# Notebook: a nanobody against an ArsR/SmtB-family regulator

## The target and its site

The target is a metalloregulator of the ArsR/SmtB family, a group of bacterial transcription factors that typically release DNA when they bind metal ions. The sequence used may be one domain of the protein.

Target sequence: MQLAPTDVFKSLADDTRLRITLLIASADELCVCELTESLQTSQPKISRHLSLLRSTGLLLDRRQGQWVYYRLHPQLPVWVLNILQQTLAANQQWLADDLQRLQAMPRGPLNQPVCN

The binder is a nanobody, a single antibody domain that binds mainly through three loops, CDR1 to CDR3. Residues in both chains are numbered sequentially.

Starting design: QVQLVESGGGLVQAGGSLRLSCAASGFLNPGSTMHWYRQAPGKEREWVAAITLLIGYTHYADSVKGRFTISRDNAKNTVYLQMNSLKPEDTAVYYCNVRNWEDEAGPDTYWGQGTQVTVSA

Modelled complex:
């Protein structure tokens, strides 16, 4: 996978998209309901941002039943992964409320979200 | 193809410690997350802890926070679970797991065969 640096930074130059991407980077994958709850933002707005992140090549989605899950694209270059991980490590306070809401969501015994 | 092999289980008295290992063979995507799960007799399998392979962010189930520590050695392709202050309710078969994304077709999920941990009162 080839990603132009400008495309990566343009996609991340939005408060909501950066928060979405960093929350996903902190986890294995997140479903749309986890993102709407964590970010306190409507599902249509979250879905629009997810579509942009996917089309840039930063995220990959999968469907399981009626649920859509998002993760970092498995073919992301290491330099992109390092930017995301260092940003997350250095800015956890900026995400603190979002992370707290995500961690407070009810989960099943396999750490699966209880959505809808 | 990834293979996962757990080791380090055994019998220990309450309050004791054990360290589990999960050795992986094959290619792991650097963006993958390794998990520990456990299953007690007659109960559903439950999630215990996770660590991201590239950056090492850790997450724990509430029941083990402060007692268990997950870590990794990427050079050895191995993840560890240090279990301290063990309780009889920690008795279970412990499994390691990875969802390894090799392409866009979806994740390949791999489980180890498990290692028994028994904590006596």
């Amino acid at each position: 996978m080839q990603l132009a640096p400008t495309d990566v930074f343009k996609s991340l130059a939005d408060d909501t998209r950066l928060r979405i991407t960093l929350l996903i980077a902190s986890a294995d994958e997140l479903c749309v309901c986890e993102l709407t709850e964590s970010l306190q933002t409507s599902q249509p707005k979250i879905s629009r941002h997810l579509s942009l992140l996917r089309s840039t090549g930063l995220l990959l989605d999968r469907r399981q039943g009626q649920w859509v899950y998002y993760r970092l694209h498995p073919q992301l270059p290491v330099w992109v992964l390092n930017i995301l991980q260092q940003t997350l490590a250095a800015n956890q306070q900026w995400l603190a409320d979002d992370l707290q809401r995500l961690q407070a969501m009810p989960r099943g015994p396999l750490n699966q979200p209880v959505c809808n | 193809q990834v293979q996962l092999v757990e080791s380090g289980g055994g019998l220990v008295q309450a309050g004791g410690s054990l360290r589990l290992s999960c050795a992986a063979s094959g290619f792991l995507n650097p963006g993958s997350t390794m998990h520990w799960y456990r299953q007690a007799p007659g109960k559903e399998r439950e999630w215990v802890a996770a660590i991201t392979l590239l950056i090492g962010y850790t997450h724990y189930a509430d029941s083990v926070k402060g007692r268990f520590t997950i870590s990794r050695d990427n050079a050895k392709n191995t993840v560890y679970l240090q279990m301290n202050s063990l309780k009889p309710e920690d008795t279970a078969v412990y499994y390691c797991n990875v969802r390894n994304w090799e392409d866009e077709a979806g994740p390949d999920t791999y489980w180890g065969q498990g290692t028994q941990v028994t904590v006596s009162a």

All structures and binding outcomes here were computed, not measured.

The starting design faced a mixed surface. Its CDR2 residues L54, I55 and Y57 lay along target helices at L81, Q85 and L88. In CDR1, N29 hydrogen-bonded to the backbone of the target's P74, and T33 sat against D28. In CDR3, R99 formed a salt bridge with D28, W101 covered L60, R71 and P74, and E104 hydrogen-bonded to H73. Binder framework residues Y37, R45, E46 and W47 met the target's P109, L110 and N111.

## CDR2 over the helices and the tip of CDR1

The first edit was T52Y, in CDR2. For this variant, we'd expect binding to be on par with the starting design's, which stayed the current lead. T52 had made only slight contact with the target's A25, while Y52 lay against A27 and D28. The larger aromatic ring found new neighbors, but N29 lost its hydrogen bond to P74 and L54 its contact with Q85, which may have offset the gain.

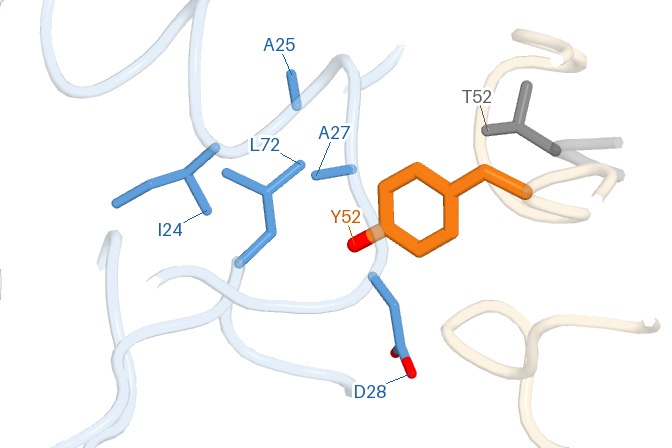
Close-up of T52Y, with the old side chain in gray, the new one in orange and target residues in blue, including A25, A27 and D28. Only one of the repeated predictions is pictured each time, with dashes for its possible hydrogen bonds; the discussion ignores those that don't recur across predictions.

Next came N29H, in CDR1. The N29H variant was predicted to keep its affinity, and the lead did not change. Like asparagine, histidine can hydrogen-bond, and H29 kept the bond to the backbone of the target's P74. That probably explains the similar result, although the binder's R45 no longer touched L110.

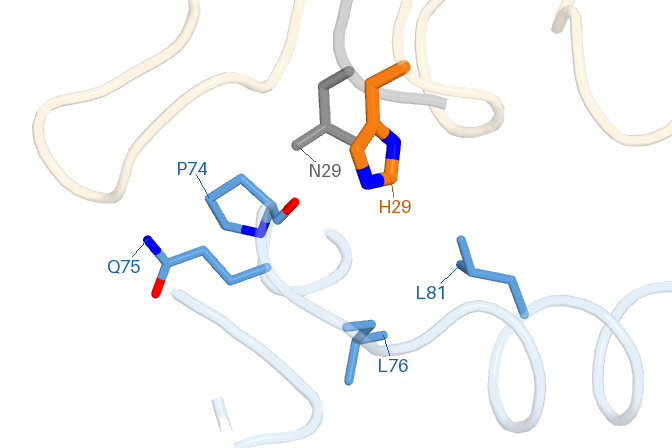
Close-up of N29H, shown with target residues including P74, Q75 and L81.

I55S, in CDR2, had no predicted effect on binding and was not carried forward. I55 had rested on the target's Q85 and hydrogen-bonded to it through its own backbone. S55 gave up both contacts, and its side chain hydrogen-bonded to the backbone of A25 instead. A polar contact may have made up for a greasy one.

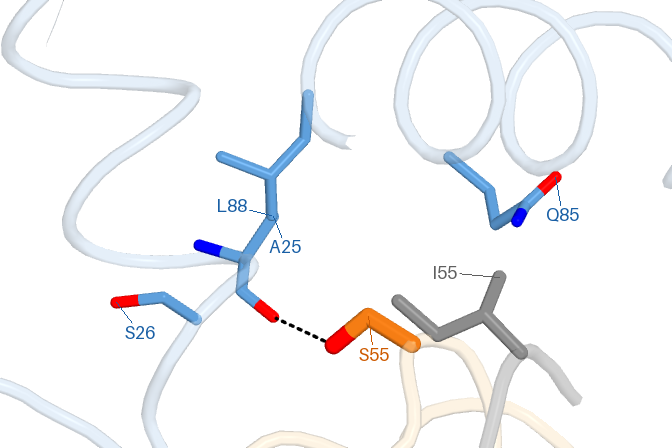
Close-up of I55S, shown with target residues A25, S26, Q85 and L88.

N29W returned to CDR1. The variant was predicted to bind as strongly as the current lead, which was kept. W29 held the hydrogen bond to the backbone of the target's P74 and also spread over L72, H73 and P74. The contacts alone don't show why this broad aromatic surface brought no predicted gain.

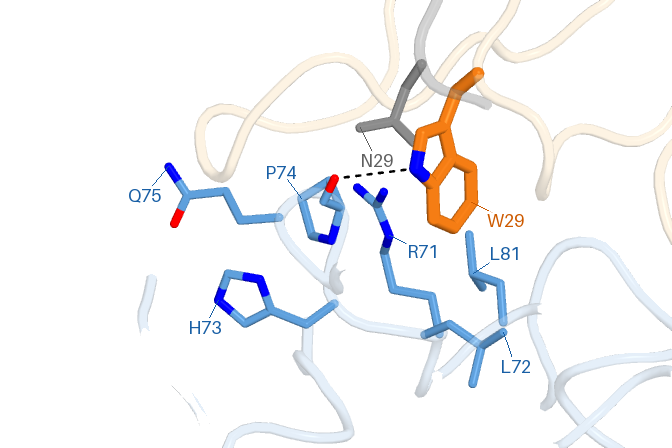
Close-up of N29W, shown with target residues including L72, H73 and P74.

When Y57G was introduced into the current lead, predicted binding was left essentially unchanged, so the lead stood. Y57, in CDR2, had covered the target's L88. G57 has no side chain to do so and only grazed S26. The tyrosine ring apparently contributed little overall.

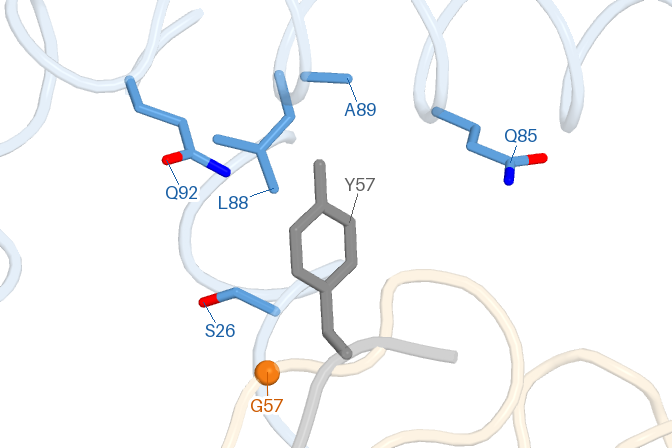
Close-up of Y57G, shown with target residues including S26, Q85 and L88.

I55Q put a different polar residue at position 55. For this variant, we'd expect binding to be far weaker than the current lead's, and it was dropped. The model could not settle on a placement for Q55, so its contacts can't be read. Since serine had been tolerated here, polarity alone doesn't account for the loss; glutamine's greater length may have mattered.

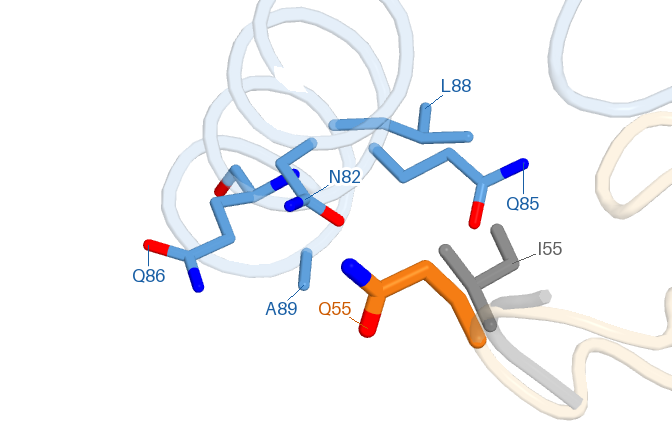
Close-up of I55Q, shown with target residues including Q85, L88 and A89.

## CDR1 beside D28 and P74

T33G removed a side chain from CDR1. The T33G variant was predicted to gain a large amount of affinity, and it became the current lead. T33 had rested on the target's D28; G33 hydrogen-bonded to D28 through its backbone, and the binder's T52 now touched A27. Glycine's small size may have allowed a closer fit, though these few contacts don't fully explain so large a change.

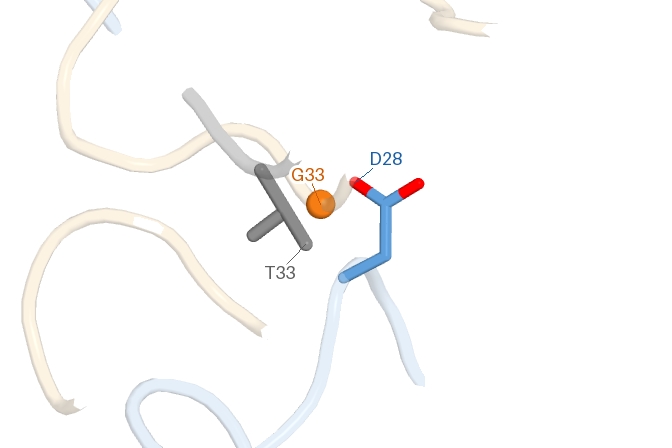
Close-up of T33G, shown with target residue D28.

In this new background, N29R weakened predicted binding, and N29 was retained. R29 still touched the target's P74 and hydrogen-bonded to its backbone. Elsewhere, however, the binder's E104 lost both its hydrogen bond to H73 and its packing there. The added positive charge, close to the target's R71, may also have been unfavorable.

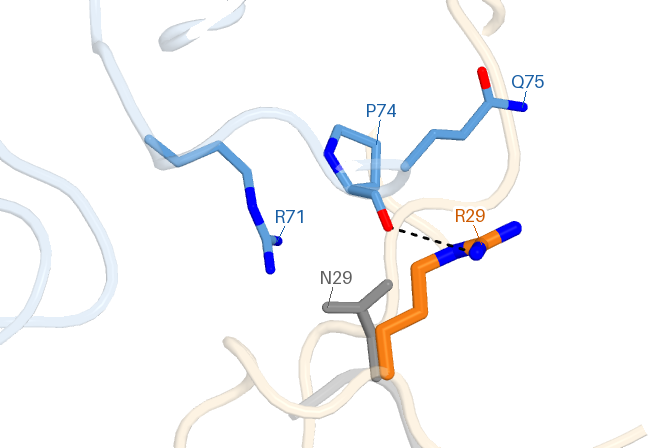
Close-up of N29R, shown with target residues R71, P74 and Q75.

## CDR2 against the helices, CDR1 at P74

I55V trimmed a greasy CDR2 side chain slightly. The variant was predicted to bind more strongly than the current lead, and it took over as lead. I55 had touched the target's A25, Q85 and L88; V55 kept Q85 and L88 and met S26 in place of A25. A slightly smaller but still greasy residue may have suited this spot better. The predicted gain came even though G33 lost its backbone hydrogen bond to D28.

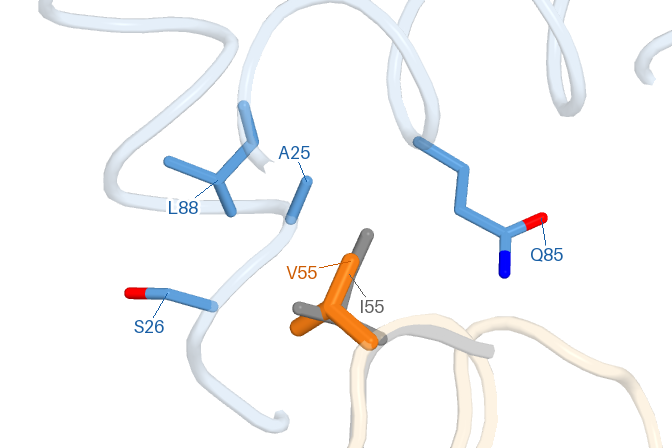
Close-up of I55V, shown with target residues A25, S26, Q85 and L88.

N29H was then tried again, now alongside G33 and V55. When it was introduced into the current lead, predicted binding was weakened, and the edit was left out. In this lead, N29 hydrogen-bonded both to the target's R71 and to the backbone of P74. H29 kept the P74 bond but lost the one to R71, a likely reason for the poorer result in this background.

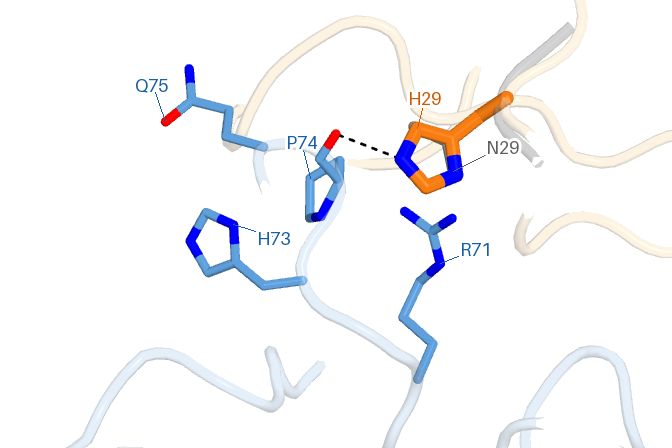
Close-up of N29H in the later background, shown with target residues R71, H73, P74 and Q75.

Y57V replaced an aromatic CDR2 residue with a compact greasy one. For this variant, we'd expect binding to be stronger than the previous lead's, and V57 was carried forward. Y57 had touched the target's S26, L88 and L99; V57 kept S26 and L99. Nearby, V55 reached A25, while T58, through its backbone, and H59 both hydrogen-bonded to Q103. These added contacts may have outweighed the loss of the ring.

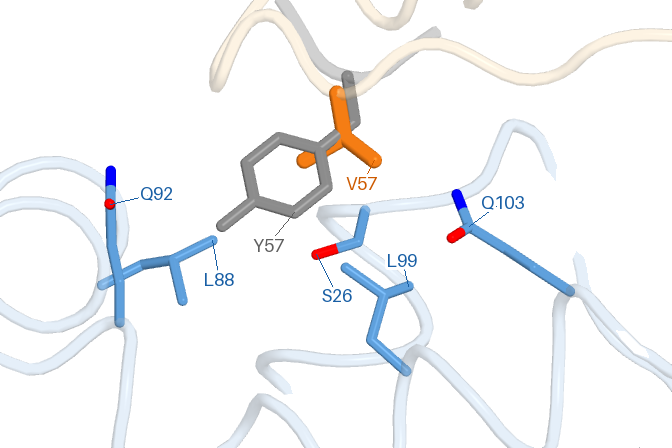
Close-up of Y57V, shown with target residues including S26, L88, L99 and Q103.

## CDR1 near D28, CDR2 at L81

G33E placed an acidic side chain at CDR1 position 33. The variant was predicted to lose a great deal of affinity, so G33 stayed. G33 had only brushed the target's D28, and the model gave no dependable position for E33. Both glutamate and aspartate carry negative charge, so repulsion is a plausible cause, as is the bulk added where glycine had been favored.

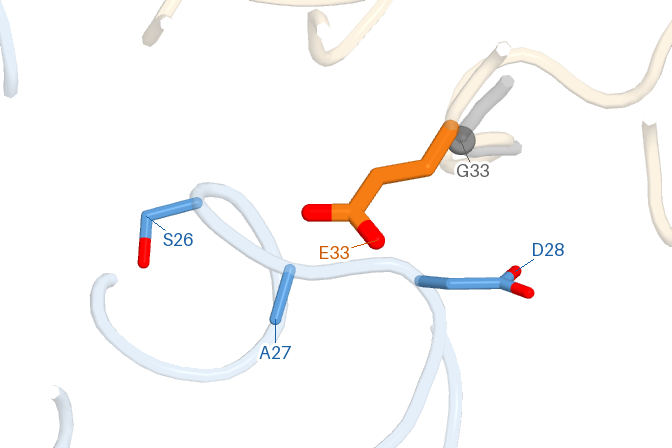
Close-up of G33E, shown with target residues S26, A27 and D28.

G31L, also in CDR1, weakened predicted binding and was set aside. G31 had made light contact with the target's A27, D28, R71 and L72. L31 settled against L72 and L81, but the binder's P30 lost its contact with L81 and H59 its hydrogen bond to Q103. The bulkier side chain may have gained greasy contact at its neighbors' expense.

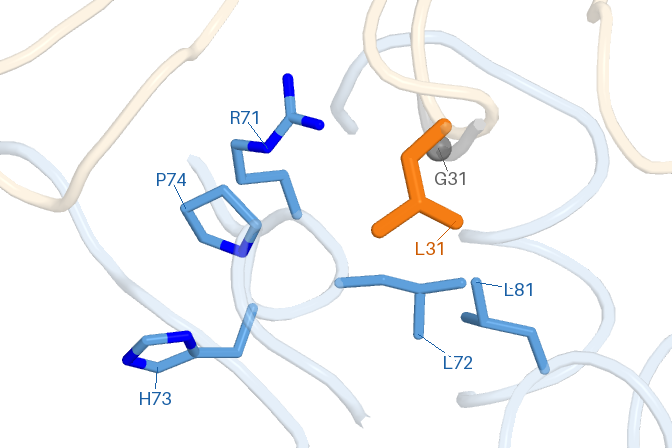
Close-up of G31L, shown with target residues including R71, L72 and L81.

L54F exchanged a CDR2 leucine for a larger aromatic residue. The variant was predicted to bind far less strongly than the current lead, and L54 was kept. F54 held on to the target's L81 and Q85, and added N82 and a backbone hydrogen bond to Q85. Even so, V57 lost L99, and T58 and H59 lost contacts with Q103. The larger ring may have disturbed this neighboring stretch, though contacts gained elsewhere leave the size of the drop only partly explained.

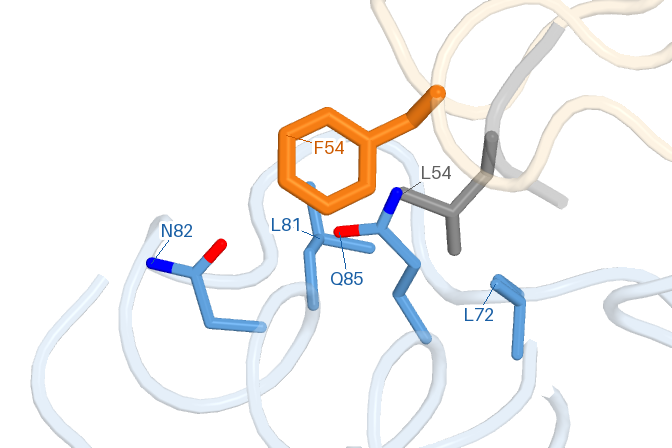
Close-up of L54F, shown with target residues L72, L81, N82 and Q85.

When S32T was introduced into the current lead, predicted binding was left essentially unchanged, and the lead stood. Both S32 and T32, in CDR1, made only slight contact with the target's D28 and R71. The two side chains are similar in size and polarity, which fits the result.

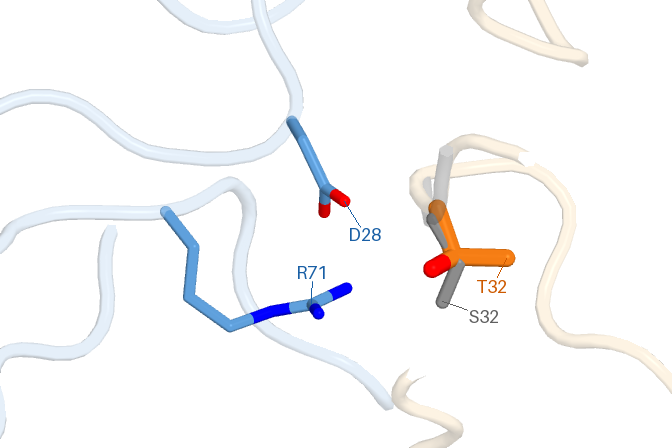
Close-up of S32T, shown with target residues D28 and R71.

## CDR3 at E29, CDR2 at the A25–A27 stretch

R99K kept a positive charge in CDR3. For this variant, we'd expect binding to be on par with the current lead's, which remained in place. R99 had formed a salt bridge with the target's E29 while sitting near the like-charged R62. K99 stayed near R62, but the salt bridge was gone from the model. The retained charge may have limited the cost.

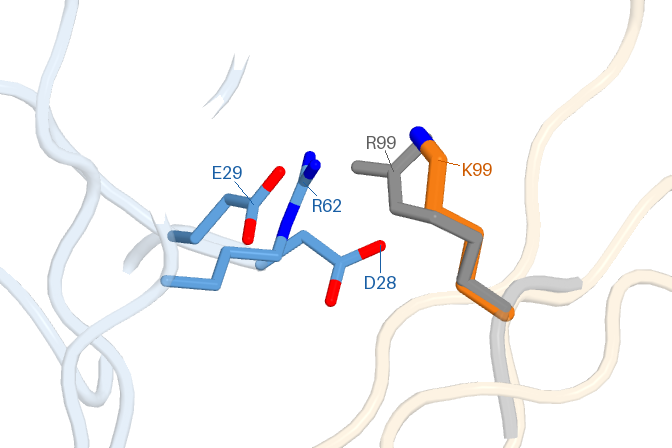
Close-up of R99K, shown with target residues D28, E29 and R62.

T52S, in CDR2, was predicted to keep its affinity and did not replace the lead. T52 had rested on the target's S26 and A27; S52 kept S26 and hydrogen-bonded to the backbone of A25. That bond may have balanced the lost packing, along with the lost contacts between the binder's H59 and Q103.

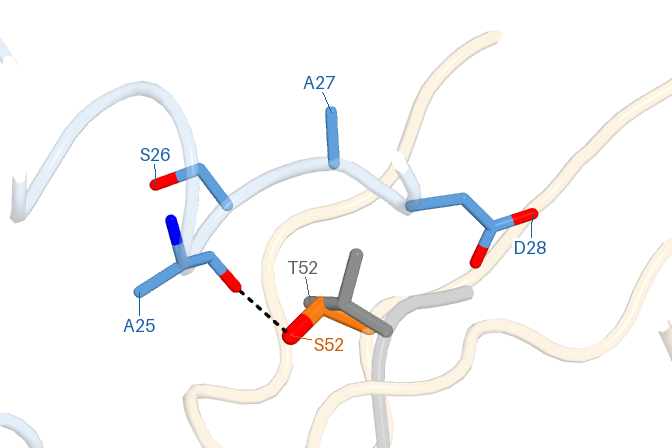
Close-up of T52S, shown with target residues A25, S26, A27 and D28.

## The final design and what this target wants

The best design overall was the lead carrying T33G, I55V and Y57V, predicted to bind far more strongly than the starting design.

Final design: QVQLVESGGGLVQAGGSLRLSCAASGFLNPGSGMHWYRQAPGKEREWVAAITLLVGVTHYADSVKGRFTISRDNAKNTVYLQMNSLKPEDTAVYYCNVRNWEDEAGPDTYWGQGTQVTVSA

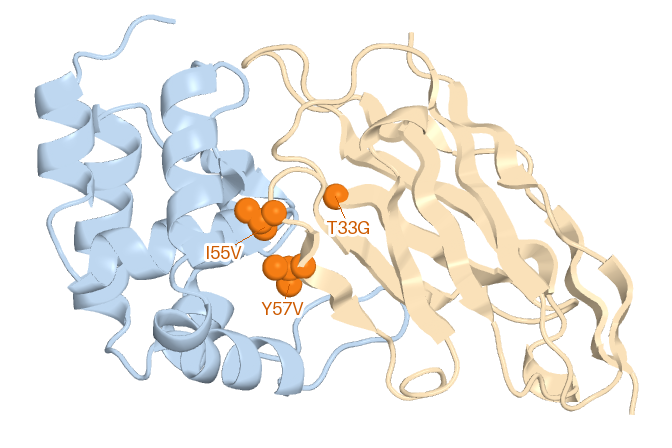
The whole final complex, with the target in pale blue, the binder in pale orange and the side chains that differ from the start as orange spheres.

For the helical surface, the predictions favor compact, greasy CDR2 side chains. Valine ranked best at 55, where long, polar glutamine was strongly disfavored, though serine was tolerated in the starting background. Valine was also favored over tyrosine at 57, where glycine had merely matched tyrosine in the starting design. At 54, leucine against L81 and Q85 was much preferred to phenylalanine, the only alternative tried.

Beside D28, the predictions favor glycine at 33 and warn against glutamate, whether because of charge, size or both. Glycine was also preferred to leucine at 31. At 29, asparagine could bond to both R71 and the backbone of P74. Histidine and tryptophan matched it in the starting design, but histidine and arginine fell behind in later leads, so the choice may depend on the background.

Positions 32 and 52 were predicted to tolerate every edit tried. At 99, either positively charged residue served in the model, near acidic E29. W101 and E104 in CDR3, and Y37 and W47 in the framework, also line the final interface, but they were never varied, so their importance remains untested even by prediction.